# Mutations in a minibinder against ribosome hibernation promoting factor

This site on bacterial ribosome hibernation promoting factor posed a mixed chemical problem: phenylalanines and leucines lay among lysines and aspartates, many on loops. A binder had to cover oily side chains while accommodating the charges beside them.

Target sequence: MNIQITSRKFKAKDSLKDYIYAEVGALDRLNDGINDIEVILSFENLKDSTKIAEIILPIPGKVLTAKENSDDFKKSVSAAVTKIEKQLSKIKTKVVDGKRSDRVERAAVSEEPPVVSPEEEEEEE

Starting binder: SYIEKYKEAFKEGGNLSVPQEMIDNLSPKQIIEVLKSLKDDDFYTINLMQILFYLAKKRGMSDDEAYKYVEKFNGDEDKLLEEIKKLLAQQ

Structure prediction before any mutation:
């Protein structure tokens, strides 16, 4: 699994990078299809410096994203990881007892970030 | 100490009230000592950028002008610090 960290217009220190590697790296246990993860660090403006973390996680058939902001990059990263974990959990719970029929396209959706799959009742195929 | 006070205040948030208070209450030498204490913090680059932004605003730049001025340093901590020192010396 490859983790790419991009910091826009600032230099992320090793402490922050190590935190990201640990938090984001833990996602590998949740899905066998994870090969690459991009973490983008940015800030809104210089007046109040909202610290933004965005995670982009391509998996087979879709791309999962989460974007969080706070007053601290580590907090923003952890919140984004939690949202990705929630999205990954919904993929695992997509299965419906009625088999794969016309109803399958109703789809599970993560409520927060942009997602490729709709939300459903947490049953995996 | 003033170093500990401002180091903790920078951790609490990234708004301009911290740079304003520090610059209004400390000498240029004291300001530089606070900035040196922040060097190993995860947010050092952003802290330098916010301080330079405030100094540019104090000199009459609009928000957009100040942002573009700070942005041209491309997050280079050494250049940002040197520009801050330059502006503080011009008081």
């Amino acid at each position: 699994m490859n983790i790419q960290i991009t910091s826009r217009k600032f230099k992320a220190k090793d402490s922050l990078k190590d935190y990201i590697y640990a938090e984001v790296g833990a996602l590998d246990r949740l899905n066998d299809g994870i090969n690459d993860i991009e973490v983008i660090l940015s800030f809104e403006n210089l007046k109040d410096s909202t610290k933004i973390a965005e995670i982009i996680l391509p998996i087979p058939g879709k791309v999962l994203t989460a974007k969080e902001n706070s007053d601290d990059f580590k907090k923003s990263v952890s919140a984004a990881v939690t949202k990705i974990e929630k999205q990954l959990s919904k993929i695992k719970t997509k299965v419906v007892d009625g088999k794969r029929s016309d109803r399958v396209e109703r789809a599970a959706v993560s409520e927060e970030p942009p997602v490729v799959s709709p939300e459903e009742e947490e049953e995996e195929e | 100490s003033y170093i500990e006070k401002y180091k903790e205040a920078f951790k609490e948030g990234g708004n301009l009230s911290v740079p304003q208070e520090m610059i209004d209450n400390l000498s240029p030498k004291q300001i530089i000592e606070v900035l040196k204490s922040l060097k190993d913090d995860d947010f050092y680059t952003i802290n330098l950028m916010q301080i330079l932004f405030y100094l540019a605003k104090k000199r009459g730049m609009s928000d957009d002008e100040a942002y573009k001025y700070v942005e041209k340093f491309n997050g280079d901590e050494d250049k940002l610090l040197e520009e801050i020192k330059k502006l503080l010396a011009q008081q």

All structures and binding effects described here came from computation rather than experiment.

At the start, the binder's fourth helix lay against target F10, F43, L46 and F73, while surrounding acidic residues paired with target K9, K13, K47 and K74. Each variant was made from the parent, meaning the best design up to that point, and only an improvement replaced it. Residues belong to the binder unless marked as the target's.

## K to E at position 5, T to E at position 45

Together these mutations gave a predicted loss. K5 had no stable contact, whereas T45 had rested on target F10, and the variant could not be placed reliably. A carboxylate beside that aromatic ring was a plausible cause, although neither mutation was tested alone.

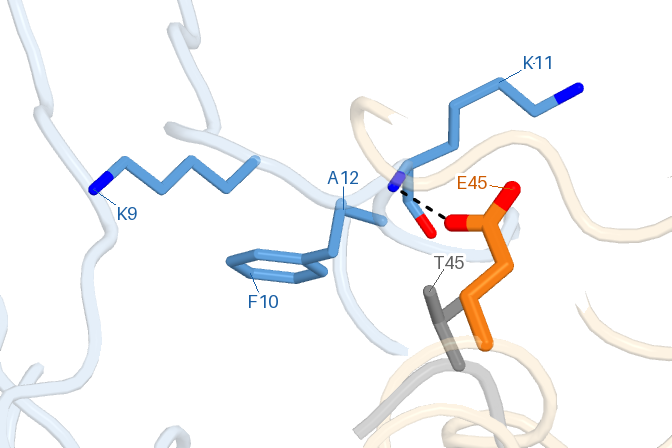
T to E at position 45 near target K9, F10 and K11, with the old side chain gray, the new one orange and target residues blue. Throughout, dashed lines are the polar contacts of just the one model drawn; some don't hold up in repeat predictions, and the text doesn't count them.

## Q to I at position 50

Computed binding went down with isoleucine. Q50, on helix 4, had both touched target L46 and hydrogen-bonded to its backbone. An isoleucine side chain cannot make that bond, which may explain why no convincing complex emerged.

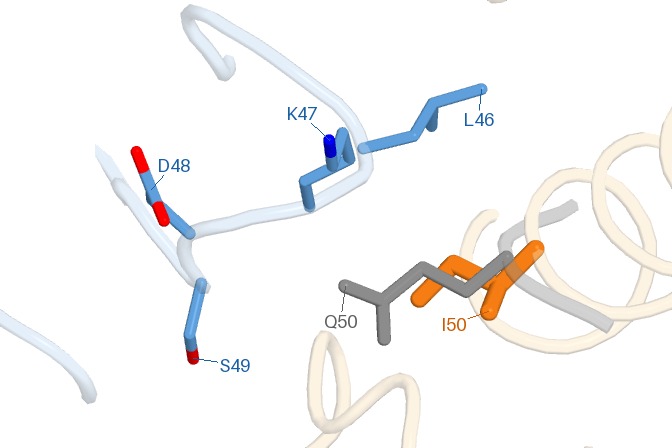
Q to I at position 50, beside target L46, K47, D48 and S49.

## I to S at position 46

Serine lowered predicted affinity. I46 had nestled among target F10, F43 and F73, and without it the binding geometry was uncertain. A small polar group probably left this aromatic cluster poorly filled.

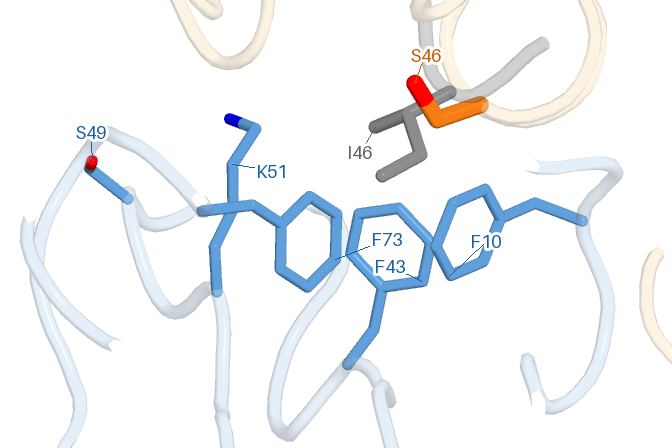
I to S at position 46, among target F10, F43 and F73.

## G to Q at position 14, D to S at position 42, I to V at position 46

The combination produced a predicted loss. In the parent, loop residue G14 grazed target S49 and K51, D42 formed a salt bridge with target K74, and I46 met the aromatic cluster. Losing either charge or hydrophobic bulk could have mattered, but there was no dependable structure to examine.

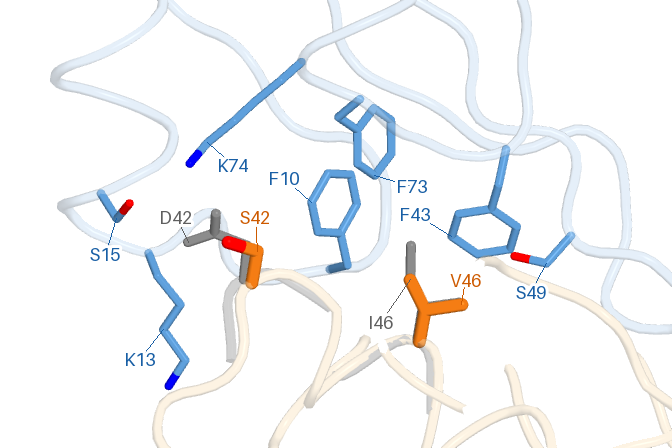
D to S at position 42 and I to V at position 46, overlaid on the parent's pose near target F10, F43, F73 and K74.

## E to K at position 12, G to Y at position 75

Computed binding went up, and both mutations were carried forward. G75 had only brushed target K9, but tyrosine reached from that loop to lie against target K9 and F10. K12 lost the faint contact of E12 with target D71.

Elsewhere, K39 and Y44 engaged target K13, while D63 and E71 stopped packing against target K47 and K9, respectively. The added aromatic surface was the likelier contributor, though it was not isolated.

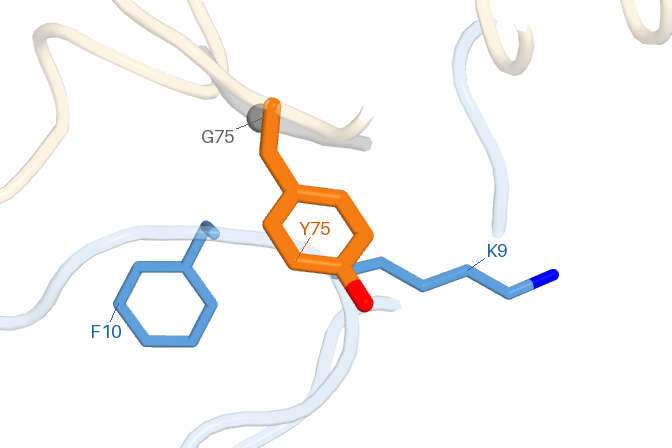
G to Y at position 75, beside target K9 and F10.

## F to M at position 43, M to Y at position 49

Predicted affinity was lower for this pair. M43 kept the phenylalanine's contacts with target K51 and F73 but lost target D72. Y49 still touched target L46 but gave up target F43, suggesting that flexible methionine had fitted this hydrophobic patch better than a rigid ring. The separate effects remained unknown.

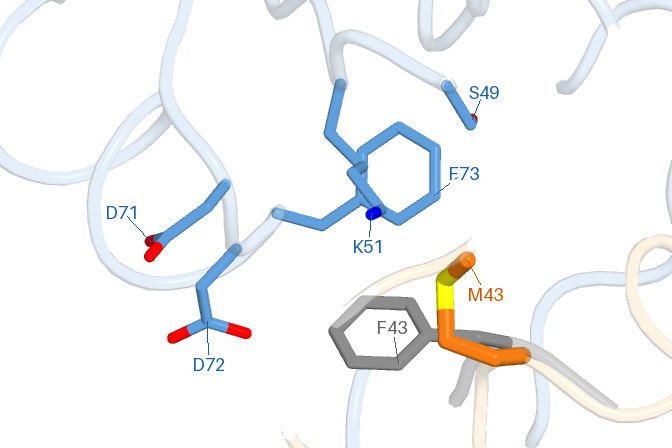
F to M at position 43, near target K51, D72 and F73.

## I to T at position 46

Threonine brought a predicted loss, with no reliable binding arrangement. It is branched like isoleucine, but smaller and polar. As with serine, the result suggested that target F10, F43 and F73 favored a larger, wholly nonpolar partner.

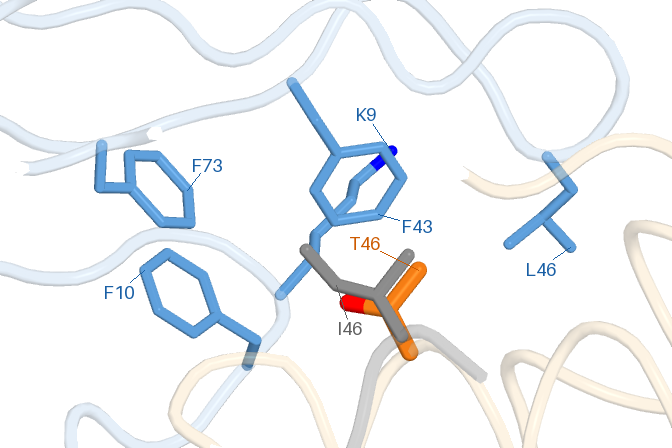
I to T at position 46, among target F10, F43, L46 and F73.

## K to S at position 11, K to R at position 39, E to R at position 71

Computed binding fell sharply, and the binder's placement became uncertain. K11 had skimmed target D71, K39 had made a backbone hydrogen bond to target K13, and E71 had paired with target K9. Turning that last attraction into repulsion offered the simplest explanation, without clearing the other mutations.

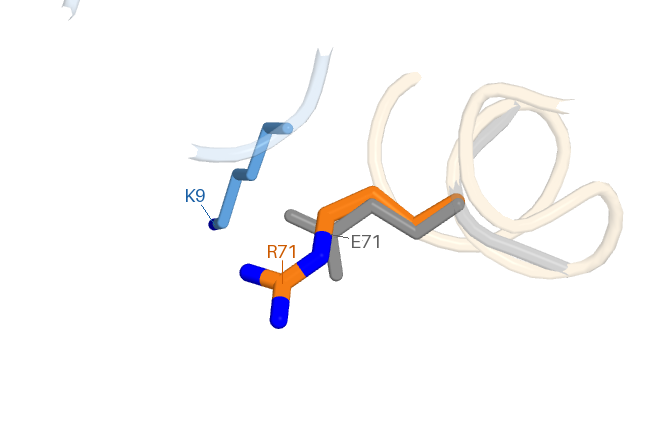
E to R at position 71, overlaid on the parent's pose beside target K9.

## F to W at position 43

Predicted affinity was essentially unchanged, so the parent stayed. Tryptophan touched target K51, D72 and F73 as phenylalanine had, and Y67 gained a hydrogen bond to the backbone of target L46. Extra ring surface apparently offered little at this loop position.

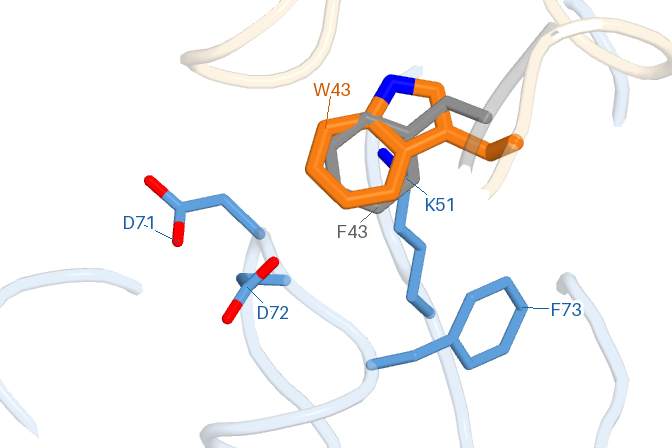
F to W at position 43, near target K51, D71, D72 and F73.

## Y to F at position 67, Y to S at position 75

Replacing both tyrosines lowered computed binding. F67 preserved the contact with target L46. S75 touched target K9 and hydrogen-bonded to its backbone, but no longer reached target F10. D42, Y44 and T45 also lost interactions with target L16, K13 and K11, respectively. The ring at position 75 may have helped seat this edge of the interface, although the missing hydroxyl at position 67 could also have mattered.

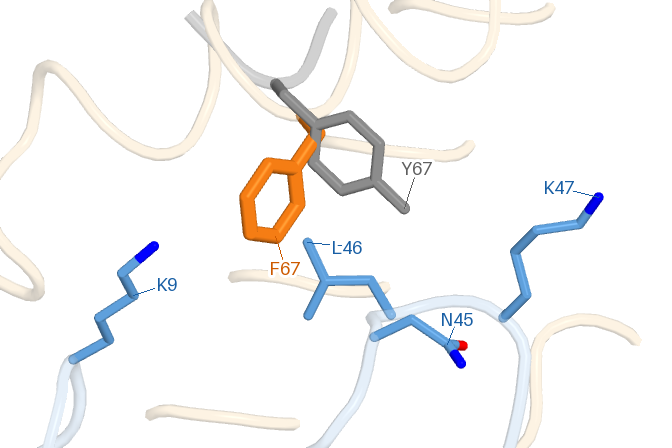
Y to F at position 67, near target K9, N45, L46 and K47.

## D to L at position 42

This single mutation caused a large predicted loss. D42 had hydrogen-bonded to target S15, touched target L16 and paired with target K74, despite the nearby negative charge of target D72. Leucine could supply neither polar interaction, a likely reason that no credible complex was found.

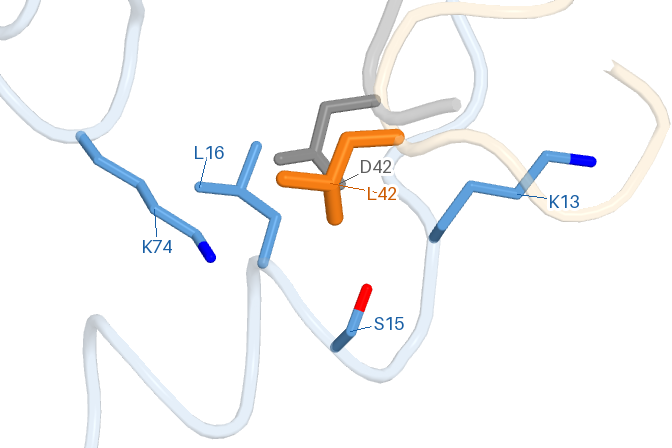
D to L at position 42, near target K13, S15, L16 and K74.

## E to S at position 77

Predicted affinity was far lower with serine. From helix 6, E77 had lain along target K11 and formed a salt bridge with target K13. The variant had no well-defined placement, consistent with a need for glutamate's reach, its charge or both.

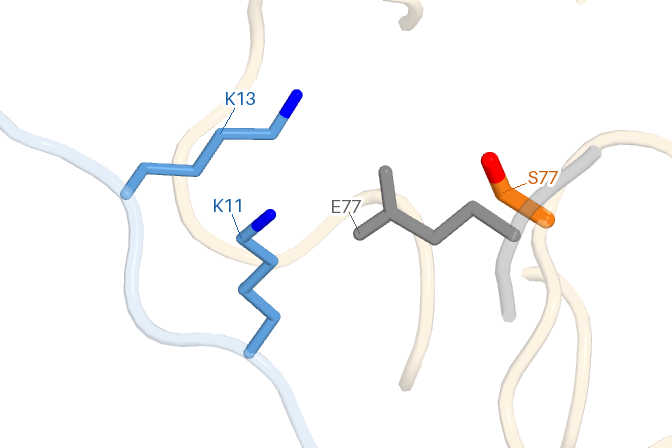
E to S at position 77, beside target K11 and K13.

## N to Q at position 15, Y to L at position 75, E to K at position 77

A large predicted loss followed, leaving the new contacts unresolved. N15 had only grazed target K47 and D48, whereas Y75 had covered target K9 and F10. K77 put a positive charge where glutamate had met target K11 and K13. Given the serine result, that reversal was the leading suspect.

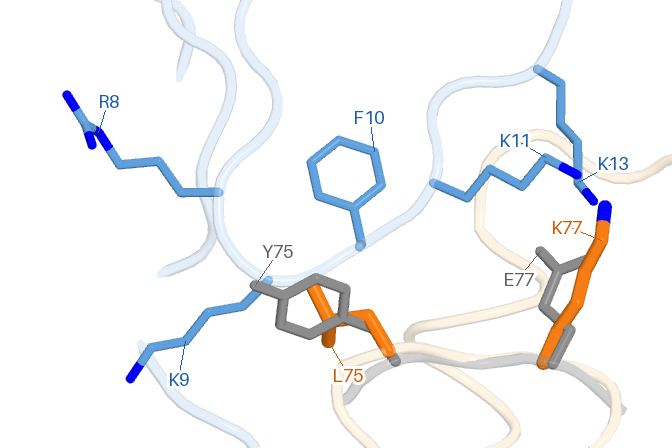
Y to L at position 75 and E to K at position 77, overlaid on the parent's pose near target K9, F10, K11 and K13.

## F to N at position 43

Asparagine gave a predicted gain and entered the parent. Phenylalanine had pressed against target K51, D72 and F73, while N43 made only glancing contact with target K51 and F73. A small polar residue might have suited the charged surroundings, but the contacts alone did not explain the gain.

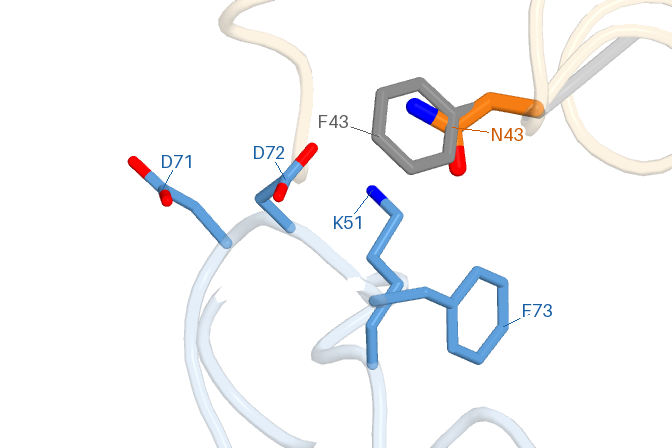
F to N at position 43, near target K51, D71, D72 and F73.

## P to A at position 19

Computed binding rose, and alanine was kept. Neither residue made lasting contact with the target. Elsewhere, N15 settled against target D48, and G14 lost a backbone hydrogen bond with target S49. Removing proline may have relaxed helix 2, though the contacts offered no clear cause.

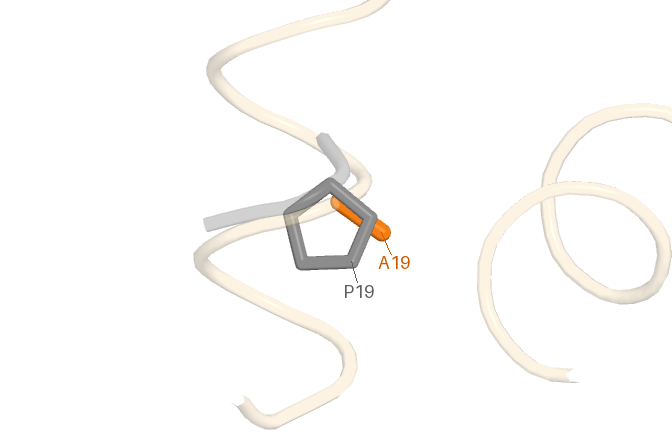
P to A at position 19, with no target residue close enough to draw.

## G to K at position 13, T to Y at position 45, Y to D at position 75

Predicted affinity dropped steeply. Binder K13 lost glycine's backbone hydrogen bond to target S49. Y45 touched target F10 and K11 but lacked threonine's hydrogen bond to the latter's backbone. D75 abandoned target K9 and F10 and scarcely reached target K11. Any of these losses could have contributed, and an added acid near the lysines did not make up for them.

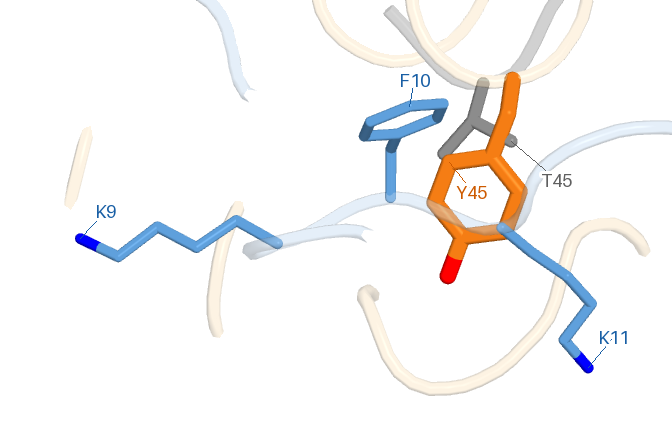
T to Y at position 45, beside target K9, F10 and K11.

## G to Y at position 13, G to S at position 14, F to L at position 53

This variant showed a predicted gain and replaced the parent. Where G14 had merely brushed the target, S14 made backbone hydrogen bonds with target S49 and a hydrogen bond to target K51. Y13 gave up glycine's bond to target S49, L53 kept target L46 but released target K47, and N15 stopped packing against target D48. The bonds from S14 plausibly outweighed these losses, but serine was never tested alone.

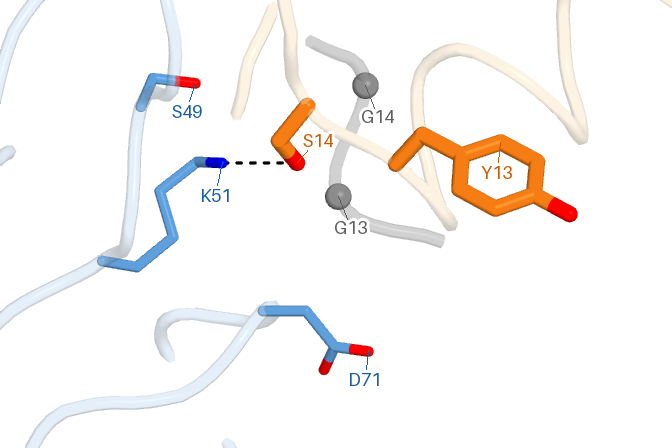
G to S at position 14 and G to Y at position 13, near target S49, K51 and D71.

## The resulting design

That last variant was the best overall, with far higher predicted affinity than the start and a confidently modelled interface. It carried K12, Y13, S14, A19, N43, L53 and Y75.

Final binder: SYIEKYKEAFKKYSNLSVAQEMIDNLSPKQIIEVLKSLKDDDNYTINLMQILLYLAKKRGMSDDEAYKYVEKFNYDEDKLLEEIKKLLAQQ

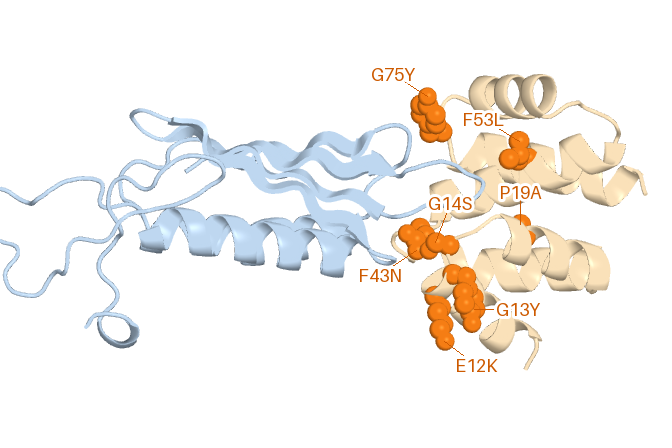
The final complex, with the target pale blue, the binder pale orange and side chains that differ from the start as orange spheres.

## What this target wants from a binder

The predictions favored a hydrophobic center, with I46 against target F10, F43 and F73, and M49, L53 and Y67 around target L46. Beside it, T45 and Q50 combined packing with hydrogen bonds to the target backbone. Acids at positions 42 and 77, facing target K74 and K13, had the strongest support from single mutations. Evidence for an acid at 71, an aromatic ring at 75 and serine at 14 came only from combined mutations.

The computed results argued against small polar residues at 46, hydrophobic replacements at 42 or 50, and removing or reversing the acids at 42, 71 and 77. Bulk was unnecessary at position 43, where asparagine was favored over either aromatic ring despite touching less of the target.